Client: My target is a bacterial 3-hydroxyacyl-[acyl-carrier-protein] dehydratase: MLVQKEDIINYIPQRPPMVMIDKVIVAEDKIMRTGLHIEPTNVFVENGRFMPPGLMENIAQTAAARVGFIAKQKNEPVPLGFIGAVKDLEIIQLPEAGTDIETEIHITHEVFNATVVHGRVFQNNILMAQCEMKIFVPTNKN

My starting nanobody, numbered sequentially, is: QVQLQESGGGLVQAGGSLRLSCAASGSLSGSSYMGWYRQAPGKQREFVAISVLDSTSQAGSVKGRFTISRDNAKNTVYLQMNSLEPEDTAVYYCNVYQAGQDYWGQGTQVTVSA

Co-folded model of the target and the binder:
Amino acid sequence: MLVQKEDIINYIPQRPPMVMIDKVIVAEDKIMRTGLHIEPTNVFVENGRFMPPGLMENIAQTAAARVGFIAKQKNEPVPLGFIGAVKDLEIIQLPEAGTDIETEIHITHEVFNATVVHGRVFQNNILMAQCEMKIFVPTNKN
Amino acid sequence: QVQLQESGGGLVQAGGSLRLSCAASGSLSGSSYMGWYRQAPGKQREFVAISVLDSTSQAGSVKGRFTISRDNAKNTVYLQMNSLEPEDTAVYYCNVYQAGQDYWGQGTQVTVSA
Repeated sequence: MLVQKEDIINYIPQRPPMVMIDKVIVAEDKIMRTGLHIEPTNVFVENGRFMPPGLMENIAQTAAARVGFIAKQKNEPVPLGFIGAVKDLEIIQLPEAGTDIETEIHITHEVFNATVVHGRVFQNNILMAQCEMKIFVPTNKN
Repeated sequence: QVQLQESGGGLVQAGGSLRLSCAASGSLSGSSYMGWYRQAPGKQREFVAISVLDSTSQAGSVKGRFTISRDNAKNTVYLQMNSLEPEDTAVYYCNVYQAGQDYWGQGTQVTVSA
């Protein structure tokens, strides 16, 4: 476990109750994998199911964690970012609360302040959702 | 504060079409998650469709028959339902998630007769 639940907020800009990853499992140049235990009280849980906005935030926060992991290795502040585009969105199945999901992103393009990832969310190796996501990290000009 | 009002439900014969609308009383951003969910009698509420930015996805059971769209200028999200089946009978709920807040409409009844 590269990053534990207690430390995850040091790698992403999101804060409770909007934290949708709780561990970093793999951090490689083109691959990031995170985990989340879906608490029944999670803000995106409805009727015992983790809703699509939670799945989207989970993918986005996995990309944010990669940026944060790199920033920490360079001894730089964790930057803010935003989702600029989503493509090929597929919500296949909603995970149940009380279960764990794992999310893997693969970096497909990285140009200047933009990163394009393909993200996949799994429960027990069963695909729950996937999309391409373009993440922007604005430059600090002020 | 966002308040949501669904409309467009009703009774329709199998094979027919309906268009649901959901009007929001507050400002919505293009980055908000807007969606439709439904609850059939005796069942849990289930995901139908989601829109975020210019991307959409529909549940497998309605893919190819239902289309979600949004008009940000009108603060409105739509669900076009074609080729309706009796199994689509449910209360349909609009949902918006924006800025850490989750908003639900009151629901609109859709009944599909054989």

Consultant: The structures here are modeled, so every effect on binding is a prediction rather than a measurement.

Client: Is Y97G in the binder's CDR3 an upgrade or a downgrade?

Consultant: A large predicted downgrade. Y97 rests against target M18, F44 and P53, and with glycine no reliable binding pose emerges. That hydrophobic patch probably needs a substantial side chain to cover it.

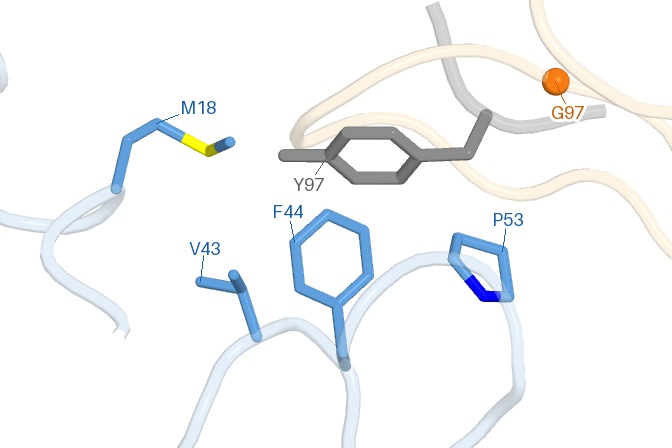
Y97G near target M18, F44 and P53, with the old side chain gray, the new one orange and target residues blue. Only one of the repeated predictions is pictured each time, with dashes for its possible hydrogen bonds; some don't hold up in repeat predictions, and the text doesn't count them.

Client: How does binding shift, if at all, with S57Y in CDR2 plus Y97W?

Consultant: It shifts sharply downward in the prediction, leaving the pose uncertain. Binder S57 originally touches target L89 and I91 and hydrogen-bonds to the I91 backbone. Both replacements add bulk and could crowd the interface, but neither can be blamed individually.

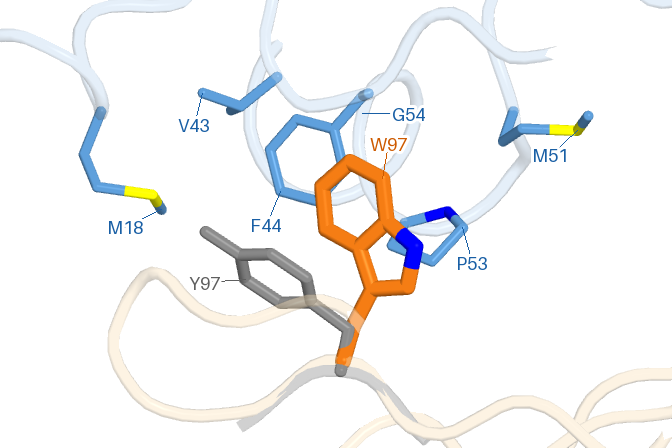
Y97W, overlaid on the earlier pose, near target M18, F44 and P53.

Client: Is it true that Y33S in CDR1 with L53M in CDR2 leaves binding unaffected?

Consultant: No, predicted binding drops steeply, and the model finds no convincing arrangement. Binder Y33 lies against target P53, M56 and E57, hydrogen-bonding to the last, while binder L53 meets target I83 and A85. Losing the ring is a plausible cause, though methionine may contribute.

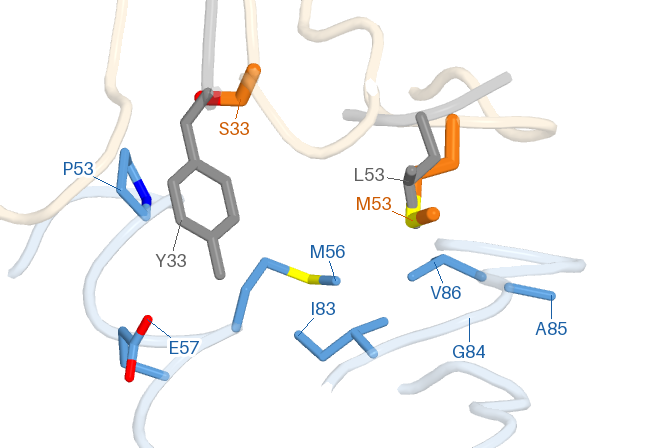
Y33S and L53M near target P53, M56, E57, I83 and A85.

Client: Is the binder worse after S55A in CDR2 than the running best?

Consultant: No, it is predicted to bind better. Serine touches target V86, whereas alanine also reaches L89. A methyl group likely suits these greasy neighbors better than a hydroxyl does. S55A joins the running best.

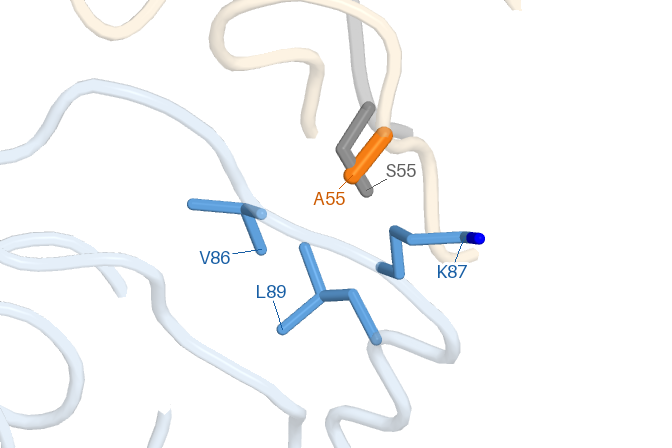
S55A beside target V86, K87 and L89.

Client: Would ordering A99N with G100A in CDR3 give me a better binder?

Consultant: No, an equivalent one by prediction. Position 99 makes no lasting target contact either way. A100 settles against target M18, which glycine only grazes, but the pair brings no evident benefit and is left out.

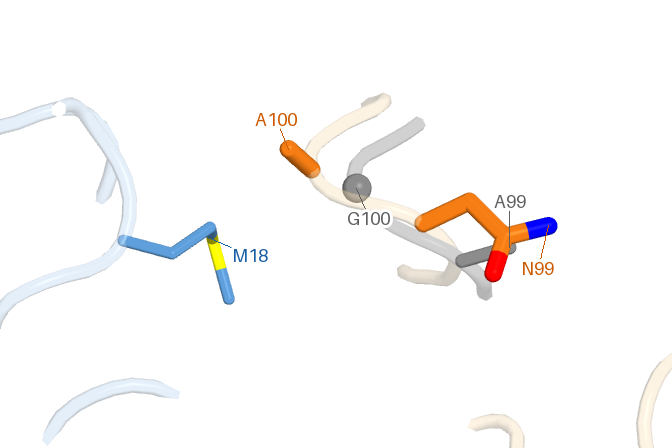
A99N and G100A with target M18.

Client: True or false: Y33E with Y97V changes binding very little.

Consultant: False; modeled binding deteriorates greatly. Binder E33 still touches target P53 and M56, but replaces the hydrogen bond to E57 with a like charge nearby. Binder V97 keeps target F44 and P53 but loses M18. Repulsion and reduced coverage could both matter.

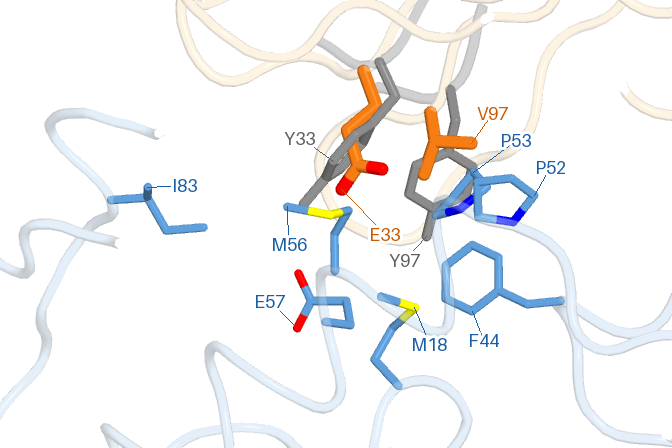
Y33E and Y97V near target M18, F44, P53, M56 and E57.

Client: Is L53F an upgrade or a downgrade?

Consultant: A predicted upgrade. Leucine covers target I83, G84 and A85, and phenylalanine extends this to V86. Its flat ring probably lies well along that strand, where glycine and alanine leave room. Binder W104 also gains target M51, although Y33 loses its hydrogen bond to target E57. L53F is carried forward.

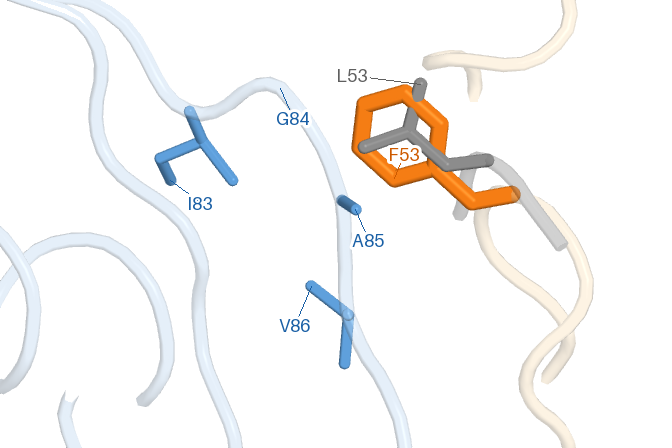
L53F along target I83, G84, A85 and V86.

Client: How does binding shift with G100A alone?

Consultant: It doesn't shift appreciably in the model. Neither glycine nor alanine holds a contact with the target here, so the running best keeps G100.

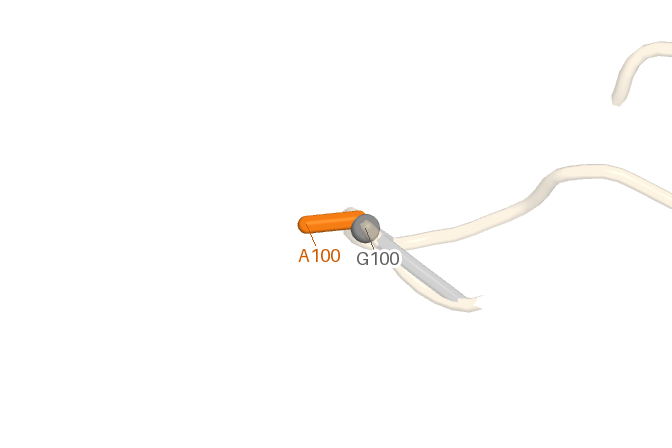
G100A, with no target residue close enough to draw.

Client: Is it true that Y97E leaves binding unaffected?

Consultant: No, computed binding falls a long way, and no dependable pose remains. Tyrosine covers target F44 and P53, nonpolar residues that presumably cannot compensate for burying a carboxylate.

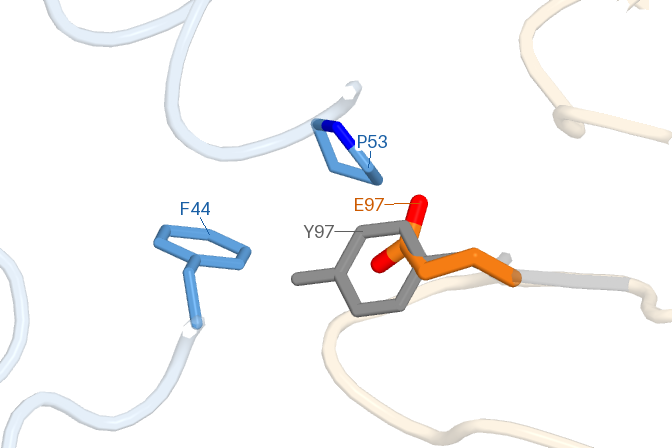
Y97E, overlaid on the earlier pose, near target F44 and P53.

Client: Is the binder worse after F53W than the running best?

Consultant: Yes, it is expected to bind worse. Tryptophan retains target G84, A85 and V86 but gives up I83. The larger ring seems to fit this strand less well, so F53 stays.

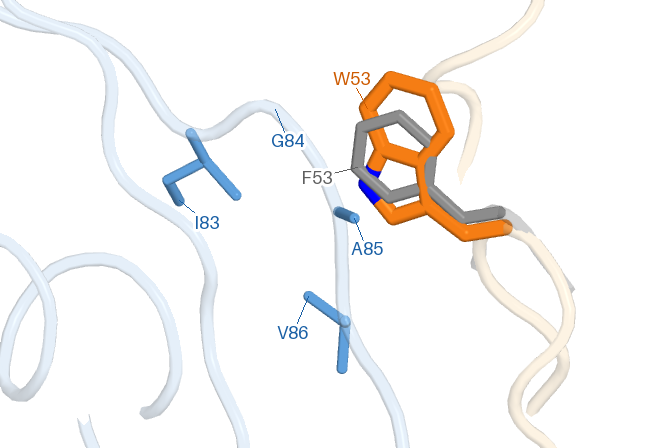
F53W along target I83, G84, A85 and V86.

Client: Would ordering A55G give me a better binder?

Consultant: No, a worse one by prediction. Glycine forms a backbone-to-backbone hydrogen bond with target V86 but surrenders alanine's packing against V86 and L89. Together with the serine result, this suggests that a small nonpolar side chain is valuable here.

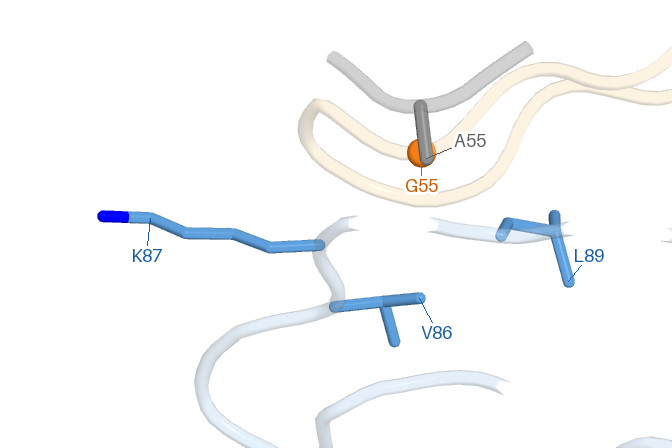
A55G beside target V86, K87 and L89.

Client: True or false: Y97L changes binding very little.

Consultant: False; predicted binding deteriorates. Leucine keeps target F44 but loses P53, and binder F47 and W104 lose target L94 and M51, respectively. Hydrophobicity alone appears insufficient, and tyrosine's shape and reach probably matter too.

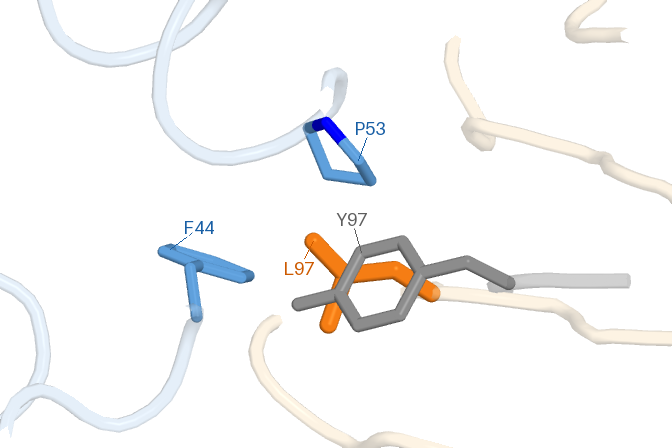
Y97L near target F44 and P53.

Client: Is Q58L in CDR2 with D102S in CDR3 an upgrade or a downgrade?

Consultant: An upgrade in the model. Binder D102 sits near the like-charged target E46, whereas serine hydrogen-bonds to it, as binder W104 now does too. Q58 only brushes target I91, and leucine makes no persistent contact. Relief of repulsion is an appealing explanation, but the two mutations aren't separated. Both enter the running best.

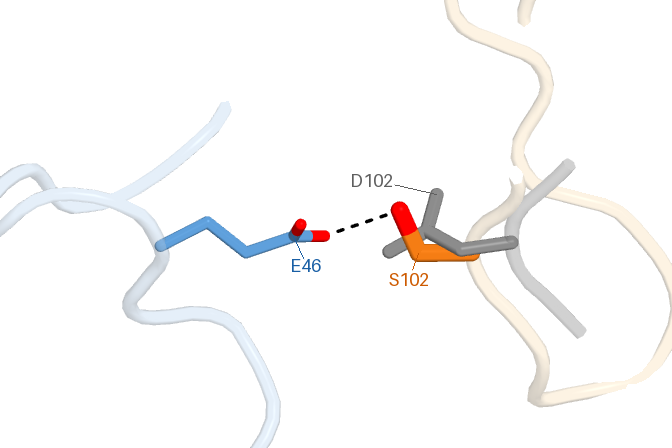
D102S beside target E46.

Client: How does binding shift with S102K?

Consultant: It is predicted to shift downward. Lysine trades serine's hydrogen bond for a salt bridge with target E46, but binder W104 loses its hold on both E46 and M51. The long side chain may disrupt more than its charge repays, so S102 stays.

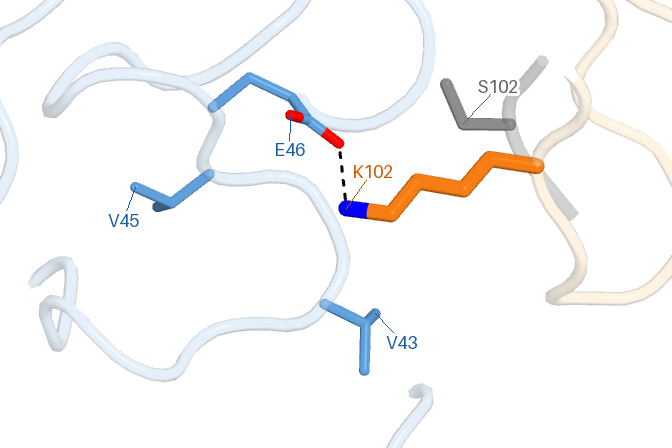
S102K near target V43, V45 and E46.

Client: Is it true that Y33V with I50P in CDR2 leaves binding unaffected?

Consultant: No, expected binding drops heavily. Binder V33 still meets target P53 and M56, and binder P50 keeps target P52 and adds I91, so the local contacts explain little. Farther away, binder S102 and W104 lose their hydrogen bonds to target E46. Proline might distort its strand, or valine might be too small.

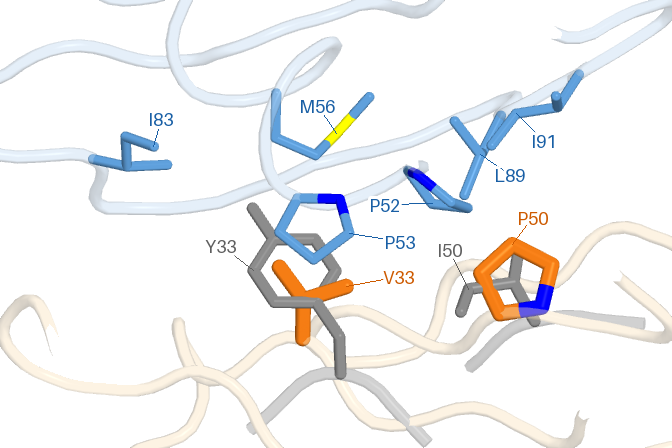
Y33V and I50P near target P52, P53, M56 and I91.

Client: Is the binder worse after N95F in CDR3 than the running best?

Consultant: Yes, it binds worse in the prediction. Asparagine scarcely reaches target E46 and M51, while phenylalanine presses against M51 and P53. However, binder S102 and W104 lose their hydrogen bonds to E46, which instead forms a salt bridge with binder R45. That rearrangement may outweigh the added packing.

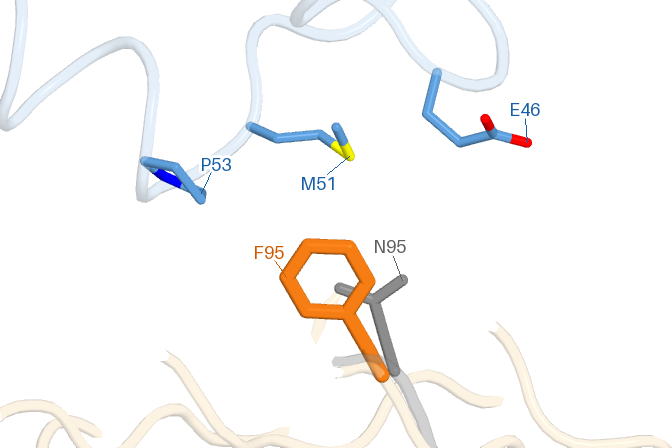
N95F near target E46, M51 and P53.

Client: Which design comes out best overall?

Consultant: The one carrying L53F, S55A, Q58L and D102S, which is predicted to bind far better than the start, with a confidently modeled interface.

Its sequence is: QVQLQESGGGLVQAGGSLRLSCAASGSLSGSSYMGWYRQAPGKQREFVAISVFDATSLAGSVKGRFTISRDNAKNTVYLQMNSLEPEDTAVYYCNVYQAGQSYWGQGTQVTVSA

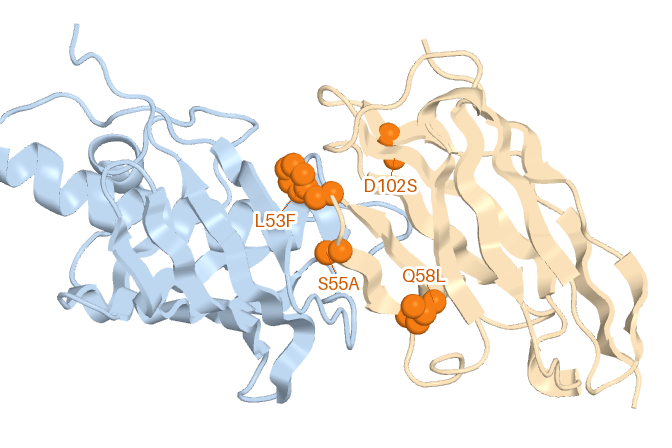
The final complex, with the target pale blue, the binder pale orange and side chains that differ from the start as orange spheres.

Client: What does this target want from a binder?

Consultant: The predictions favor well-fitted hydrophobic coverage. Binder Y97 covers target F44 and P53, and every replacement tried alone fares worse. Binder F53 suits the target strand from I83 to V86 better than leucine or tryptophan, and A55 suits V86 and L89 better than serine or glycine. Binder Y33, over target P53 and M56, and S57, bonded to the I91 backbone, look worth keeping, though they change only in paired mutations.

Around these, binder Y37, F47 and I50 cover target M51, I91, L94 and P52, while binder Q44 hydrogen-bonds to target R49 and binder K63 forms a salt bridge with target E90. Target E46 appears best served by neutral hydrogen-bond donors, binder S102 and W104.

The models argue against shrinking or charging Y97, oversizing position 53, placing acidic side chains near target E46 or E57, and adding bulk at 95 or 102 that disturbs the hydrogen bonds to E46.